A minibinder against the Legionella israelensis neurogenic locus notch like protein

The binder covered a surface of the Legionella israelensis neurogenic locus notch like protein made up of a helix, a neighbouring strand and adjoining loops, with nonpolar and aromatic side chains flanked by charged ones. All structures and binding outcomes here were computed rather than measured.

Target sequence: MKNQSRFLFILLSVFFITIAHSKEPVVCDSKYVLCNAAPCQAIPGMKDRALCTCSIWEGKNIGYSACEQRNPQTAPYQQTKLLSTFSFGGMHYKYIHCKAGTPWTNCLDQECFIDKNDPRRAHCNCKIEEGTAYVTFAGMCDINACDKSMWSGAKADDNLKFMNLLSKDMAYETPPMRACLNKHNENNEAKHD

Starting binder, 63 residues: MRRNRKKTPEEKPLEKILEKMAEDLESILDYLDEHMDPNDPFVKKLKFEINKAIMKIFMIIYD

Folding the sequences together gives this model.
């Protein structure tokens, strides 16, 4: 005769750590400006803004703006406006991880204007960031590049989040992002991939 | 505490160990690129997870 064990009610103390987050990123399939590998110049008279010249791509991209905002838009003076977002387009180089303490530029969700003479490029007004670590694809894998210019890039945690979400959306049909390492000959990085 | 945390001298040996771990993980990526089918879904996901781990290591060291 089998005695039926009672199901023990395990009181699960679910500890909810509520982190306030005002919005979630959105993956779209559109044109976008990829701005994570450019030297940028501070805009005179604007202490926290820099001008970055970046490349235009098409395909899956991620940022916080809605997808209808990602399409090219007419702007005054015969300009065409396009948003800067994150994607894997143009990632032919390994990334550099730069410590906090040098200024850099964050172009995420910023407005860019397509160059009238080169339709593959756009000029972006980006936020100058200080006090945070970041990743950039600039500098040709020179780990000393972090001090040589004010680079466009991304916060490392944003880059990791976007890499994760975008790669899953693309069923991992993306090139992997490779890190620059201190002990490699960084001058030949582009030939290795 | 996590951003711009002041580091102690005992963390230098730990960071060196972590950098070595990142280098070893990069070697696995090189092996996958050389010896495995790049179109295999298992290989694609494994490479992604390894790259994610490397990036987390560098966030620990530099953030």
């Amino acid at each position: 005769m089998k005695n039926q064990s009672r199901f023990l009610f395990i009181l699960l103390s679910v500890f909810f750590i509520t982190i306030a987050h005002s919005k979630e990123p959105v993956v779209c399939d559109s044109k976008y400006v990829l701005c994570n590998a450019a030297p940028c110049q501070a805009i005179p008279g604007m202490k926290d803004r820099a001008l970055c010249t970046c490349s235009i791509w098409e395909g899956k991209n991620i940022g916080y703006s809605a997808c209808e905002q990602r399409n090219p838009q007419t702007a005054p003076y015969q300009q065409t406006k396009l948003l800067s977002t994150f994607s894997f387009g143009g990632m032919h180089y390994k990334y550099i991880h730069c410590k906090a303490g040098t200024p850099w530029t964050n172009c995420l969700d910023q407005e860019c204007f397509i160059d009238k003479n080169d339709p593959r490029r756009a000029h972006c007004n980006c936020k100058i960031e200080e006090g945070t670590a970041y990743v950039t694809f600039a500098g040709m894998c020179d780990i000393n590049a972090c001090d040589k210019s004010m680079w466009s890039g991304a916060k490392a945690d944003d880059n990791l989040k976007f890499m994760n979400l975008l790669s899953k959306d693309m069923a991992y049909e993306t090139p992997p992002m490779r890190a620059c390492l201190n002990k490699h000959n960084e001058n030949n990085e582009a030939k290795h991939d | 505490m996590r951003r711009n945390r002041k580091k102690t001298p005992e963390e230098k040996p730990l960071e060196k160990i972590l950098e070595k771990m990142a280098e070893d993980l990069e070697s696995i990526l090189d092996y996958l690129d050389e010896h495995m089918d790049p179109n295999d879904p298992f290989v694609k996901k494994l490479k992604f997870e390894i790259n994610k781990a490397i990036m987390k290591i560098f966030m620990i060291i530099y953030d």

The binder's second helix laid F48, K52, M55 and M59 along the target helix around L160, while its F58 and Y62 met target H97. Its first helix presented E26, D30 and D33 to target R178. Each design was made from the best one so far, called the reference, and compared with it.

1. M55->E replaced a second-helix methionine that lay against target Y95, N159, L160 and M163. Against the reference, predicted binding was weaker. The complex could not be modelled reliably, but burying a carboxylate among largely nonpolar neighbours was a likely cost.

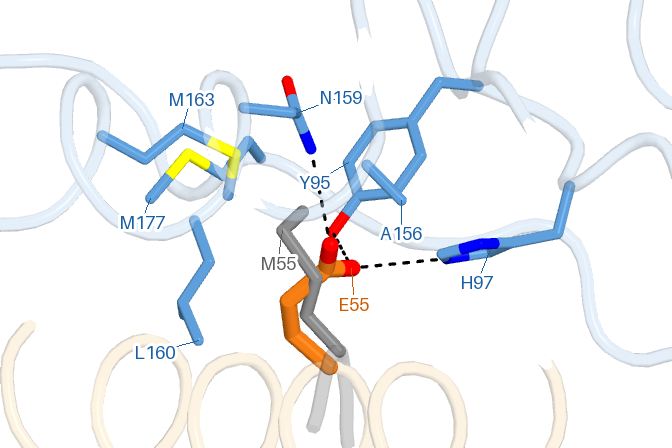
M55->E, with the old side chain in gray, the new one in orange, and target residues including Y95, L160 and M163 in blue. The close-ups each come from a single predicted structure, whose polar contacts are dashed; some don't hold up in repeat predictions, and the text doesn't count them.

2. E23->Q/I54->R changed a first-helix glutamate resting on target K183 and a second-helix isoleucine that grazed target Y95 and A179. The predicted effect on binding was a probable impairment. No dependable placement of the binder emerged. A long, charged arginine may have fitted poorly at 54, but neither change was tested alone.

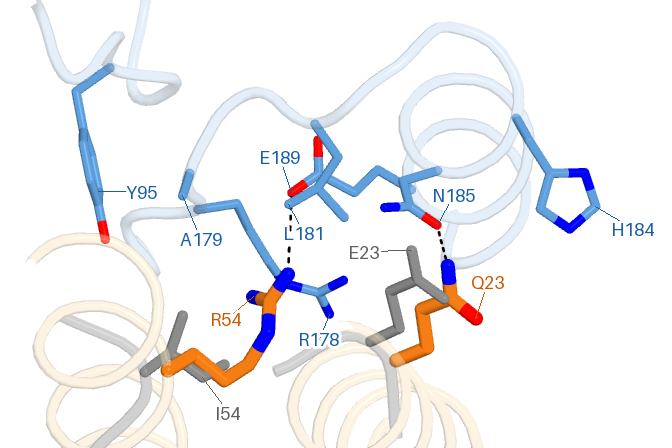
E23->Q/I54->R, with target residues including Y95, R178, A179 and L181.

3. K47->E/Y62->W altered two second-helix residues, a lysine on target P176 and a tyrosine on target H97 and K99. Compared with the reference, the pair produced looser predicted binding. The binding mode was too uncertain to read, so the charge reversal, the larger ring or both could have been responsible.

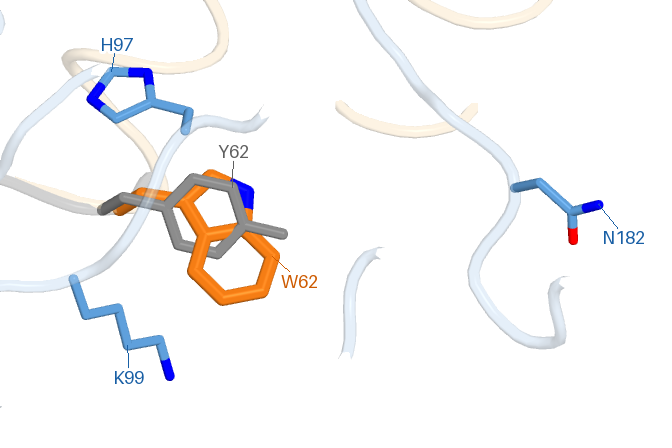
Y62->W, with target H97, K99 and N182.

4. F58->L replaced a second-helix ring that contacted target H97, A179 and L181. In terms of predicted binding, it made the binder far superior, and this design became the reference. Leucine kept H97 and L181 and exchanged A179 for target Y95. Binder M59 also reached target H97, while binder D63 left target A133. The smaller, branched side chain probably let the helix settle more snugly.

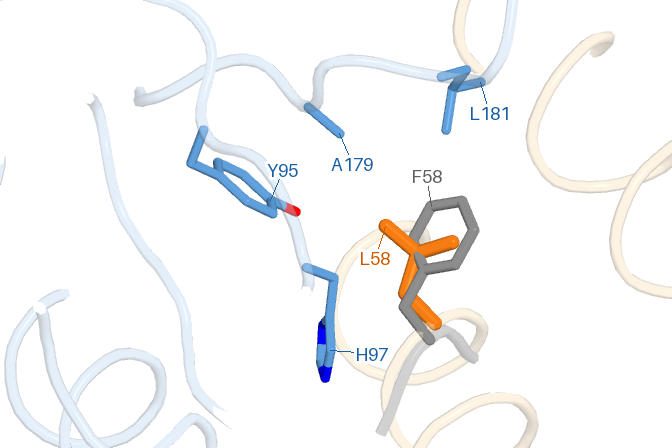
F58->L, with target Y95, H97, A179 and L181.

5. K45->M/L58->Y changed a second-helix lysine on target Y172 and the new leucine among target Y95, H97 and L181. The prediction suggested a less potent binder than the reference. Methionine kept the Y172 contact, but tyrosine missed Y95, and binder K52 and M59 lost target M163 and H97, respectively. The return of a bulky ring plausibly undid the closer fit, although K45->M may have contributed.

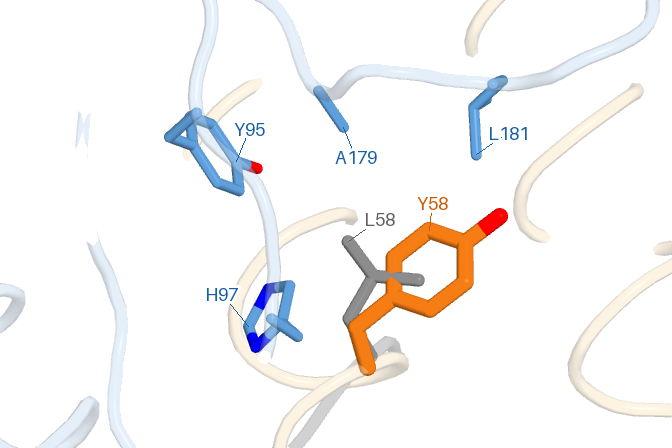
L58->Y, with target Y95, H97, A179 and L181.

6. E11->D/P13->A changed two residues early in the first helix, neither in lasting contact with the target. The computed verdict was an equivalent binder, and the reference stood. The new residues also stayed clear of the target, which probably explained the indifference. Binder K52 lost its hydrogen bond to target N164 without evident cost.

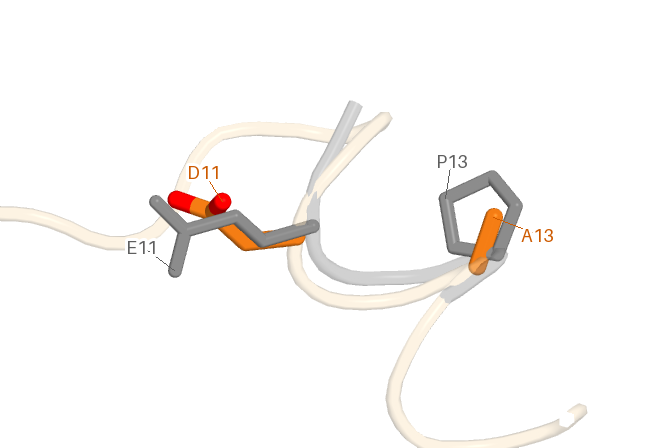
E11->D/P13->A, with no target residue near enough to be drawn.

7. E26->K/K56->E reversed two charges. In the first helix, E26 had paired with target R178 and touched L181; in the second, K56 had leaned on target L160. Against the reference, modelled binding was weaker. Both nonpolar contacts survived, but the salt bridge disappeared, as did the links from binder K52 to target N164 and binder L58 to target Y95. A lysine facing R178 was probably unfavorable, though its effect could not be separated from that of K56->E.

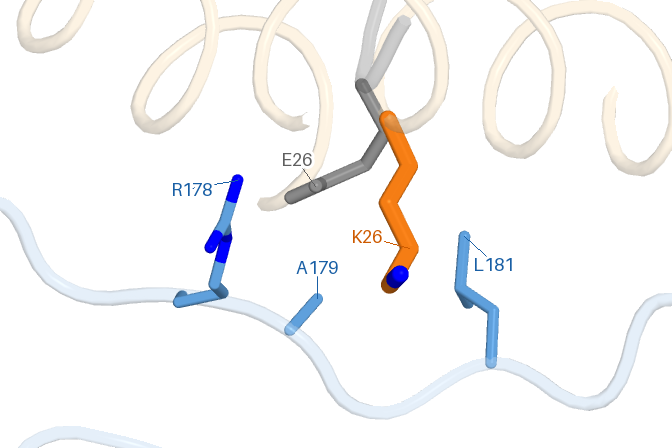
E26->K, with target R178, A179 and L181.

8. M55->L shortened the side chain lying against target Y95, N159, L160 and M163. For predicted binding it was probably a wash, and it was not kept. Leucine held all those partners except M163, which binder K52 also lost, while binder D63 regained target A133. Another nonpolar residue apparently served about as well as methionine.

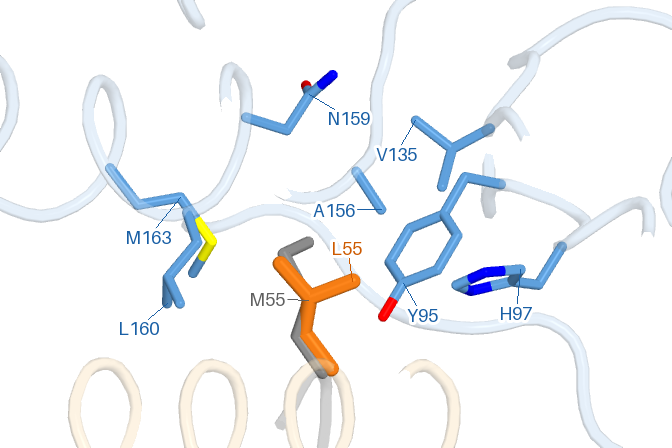
M55->L, with target residues including Y95, N159, L160 and M163.

9. L58->M put an unbranched chain where leucine met target Y95, H97 and L181. Compared with the reference, it produced looser computed binding. Methionine retained H97 and L181 but not Y95, and binder M59 came away from target H97. Both contacts had also been absent with phenylalanine and tyrosine, suggesting that leucine's shape mattered beyond its nonpolar character.

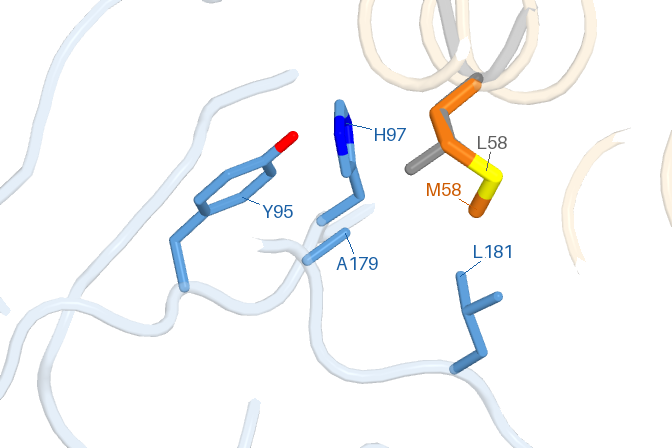
L58->M, with target Y95, H97, A179 and L181.

10. E26->Y removed the acid that paired with target R178 and touched L181. In terms of expected binding, it left the binder on par with the reference, and it was not carried forward. Tyrosine lay against target R178, L181 and H184 and hydrogen-bonded to K94 and the A179 backbone. Binder D63 reached target A133, while binder K47 came near the similarly charged target R178. The new packing and hydrogen bonds may have offset the lost salt bridge.

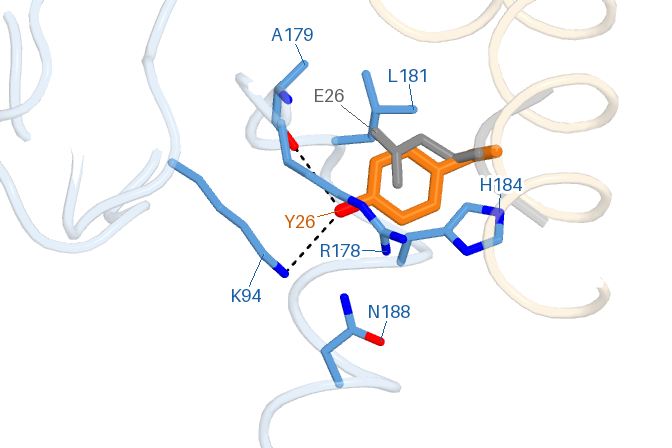
E26->Y, with target residues including K94, R178, A179, L181 and H184.

11. K47->E/M55->A changed the lysine on target P176 and cut back the methionine on target Y95, N159, L160 and M163. The prediction suggested a binder about as potent as the reference, which stayed in place. Glutamate only brushed P176, and alanine scarcely reached Y95, L160 and M163. Binder F48 picked up target P176, while binder L58 lost target Y95. Bulk at 55 thus seemed dispensable. The tolerance of K47->E here also cast suspicion on Y62->W in design 3.

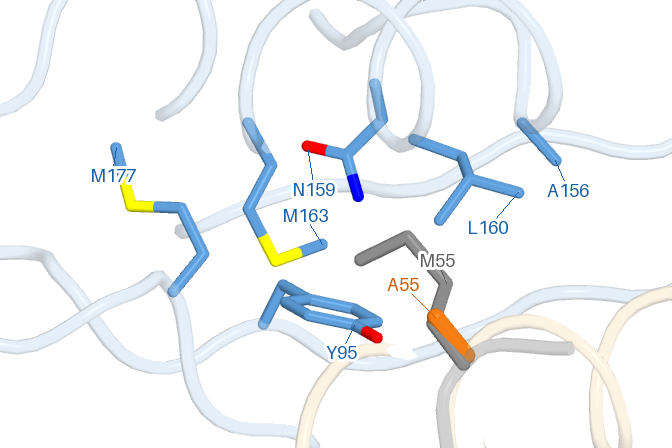
M55->A, with target residues including Y95, L160 and M163.

12. E23->A/Y62->I replaced a glutamate that by now only skimmed target L181 and N182, and the tyrosine on target H97 and K99. The computed verdict was a greatly impaired binder. Alanine grazed L181, isoleucine touched target H97, C98 and K99, and binder L58 lost target Y95. These contacts did not explain so large a drop. A branched aliphatic chain may have been a poor substitute for the flat ring, but E23->A could not be excluded.

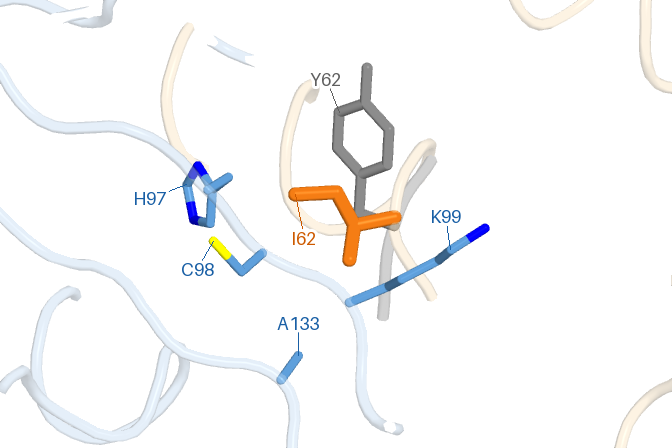
Y62->I, with target H97, C98, K99 and A133.

13. E11->D/M55->F combined a change away from the interface with a ring in place of the methionine on target Y95, N159, L160 and M163. Against the reference, predicted binding was stronger, and both changes were carried forward. Phenylalanine kept those partners and added target H97, V135, A156 and M177, although binder K52 lost target M163. Fuller occupation of this pocket was a plausible reason, since D11 made no lasting contact, but neither change was isolated.

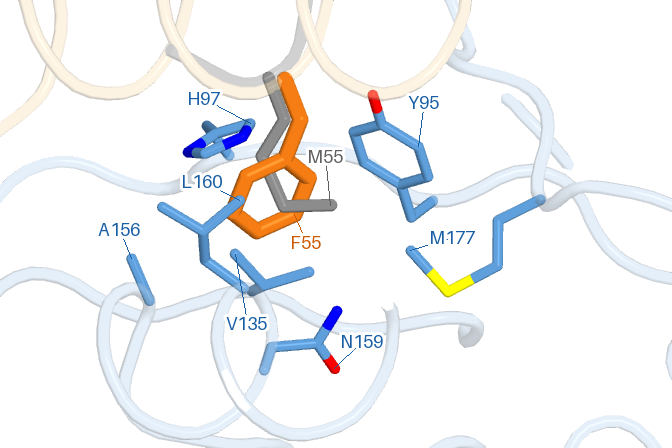
M55->F, with target residues including Y95, H97, V135, A156 and M177.

14. A22->E put an acid in place of a first-helix alanine that lightly touched target L181. The predicted effect on binding was a probable impairment. Glutamate only grazed target A179. Binder L58 lost target L181, binder F48 lost target N164, and binder K7 moved away from the like charge of target K99. The larger, charged side chain may have disturbed the nonpolar packing around L181.

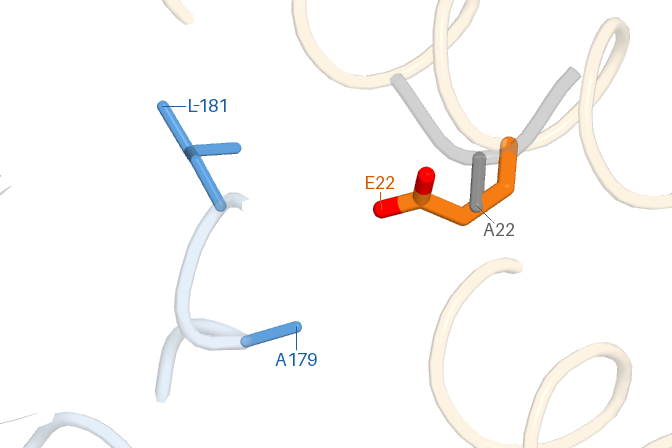
A22->E, with target A179 and L181.

15. M59->R/Y62->H changed the end of the second helix, where methionine covered target H97, A156, D157 and L160 and tyrosine met H97 and K99. Compared with the reference, the pair produced far looser predicted binding. Arginine formed a salt bridge with D157 but gave up the methionine's packing. Histidine kept both neighbours and hydrogen-bonded to the H97 side chain and backbone. Binder F48 and L58 lost target N164 and Y95, respectively. The added polar bonds apparently could not repay the lost packing, though the share of each change was unknown.

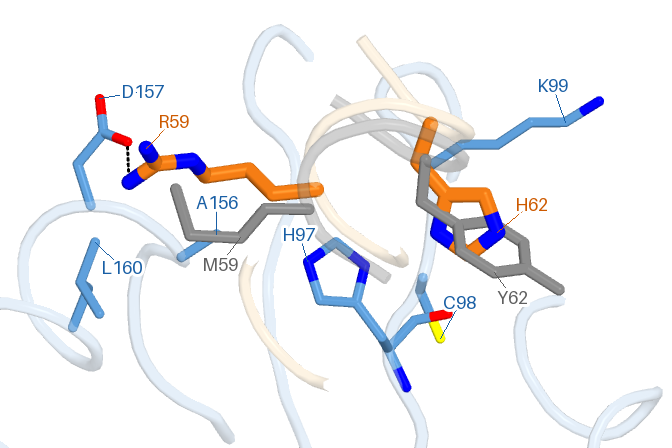
M59->R/Y62->H, with target residues including H97, K99, D157 and L160.

16. E26->D/F55->L shortened the acid on target R178 and L181 and removed the ring from the pocket lined by target Y95, V135, L160 and their neighbours. In terms of predicted binding, the pair made the binder superior, and this design became the reference. Aspartate kept its predecessor's partners and added a salt bridge to target K183 and a hydrogen bond to H184. Binder E23, S27 and D30 also engaged K183, through a hydrogen bond to its backbone, another to its side chain and a salt bridge, respectively. Leucine held only Y95 and L160. Since leucine had merely matched methionine in design 8, the new polar network was the likelier source of the gain, though E26->D was never tried alone.

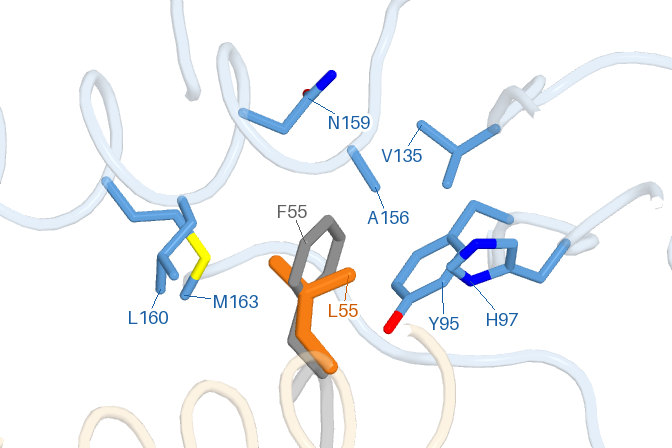
F55->L, with target residues including Y95, V135, L160 and M163.

17. S27->D replaced a first-helix serine that hydrogen-bonded to target K183. The prediction suggested a binder about as potent as the reference, so serine stayed. Aspartate turned the hydrogen bond into a salt bridge. With binder D26 and D30 already paired to that lysine, another acid probably had little to add.

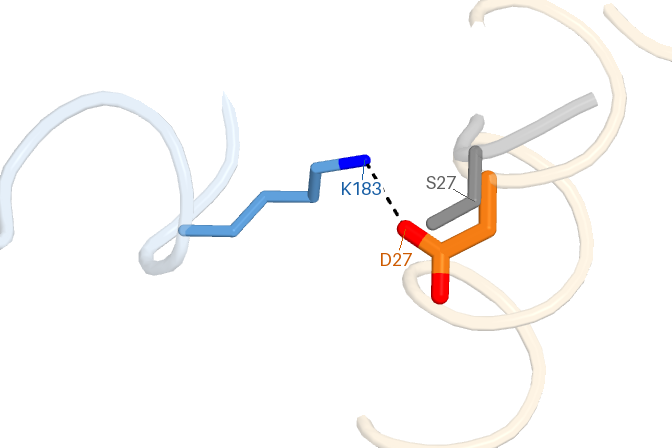
S27->D, with target K183.

The best overall was design 16, which differed from the start by E11->D/E26->D/M55->L/F58->L. It was predicted to bind far better than the starting binder, and its interface was modelled with confidence.

Final sequence: MRRNRKKTPEDKPLEKILEKMAEDLDSILDYLDEHMDPNDPFVKKLKFEINKAILKILMIIYD

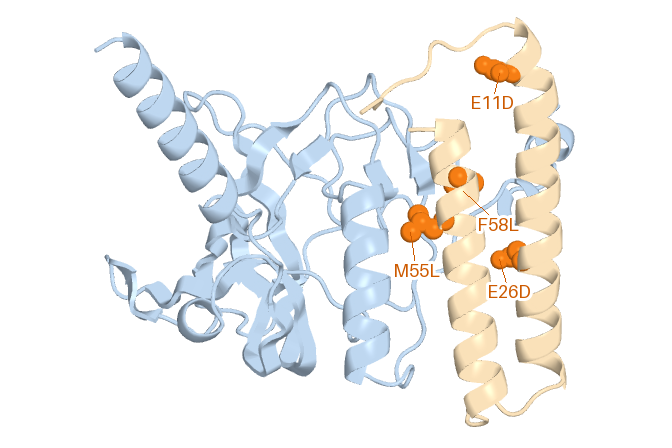
The whole final complex, with the target in pale blue, the binder in pale orange and the side chains that differ from the start as orange spheres.

The predictions favored a binder with a closely fitted, largely nonpolar face on its second helix. The clearest preference was for leucine at 58, against target Y95, H97 and L181; phenylalanine, methionine and, in a paired change, tyrosine all fared worse. Position 55 accepted nonpolar side chains from alanine to phenylalanine, but not glutamate. Binder M59 and Y62, beside target H97, seemed best retained, although every design that replaced them carried two changes. Binder F48 on target M163 and Y172, K52 on target L160 and N164, and K44 paired with target E173 extended this face but were never varied.

On the first helix, the predictions favored acids facing target R178 and K183: aspartate at 26, supported by binder D30 and D33, with E23 and S27 supplying hydrogen bonds. Extra charge at 27 brought no clear benefit. The results argued against glutamate in place of the small alanine at 22 and, less certainly because the changes were paired, against positive charge at 26, 54 or 59.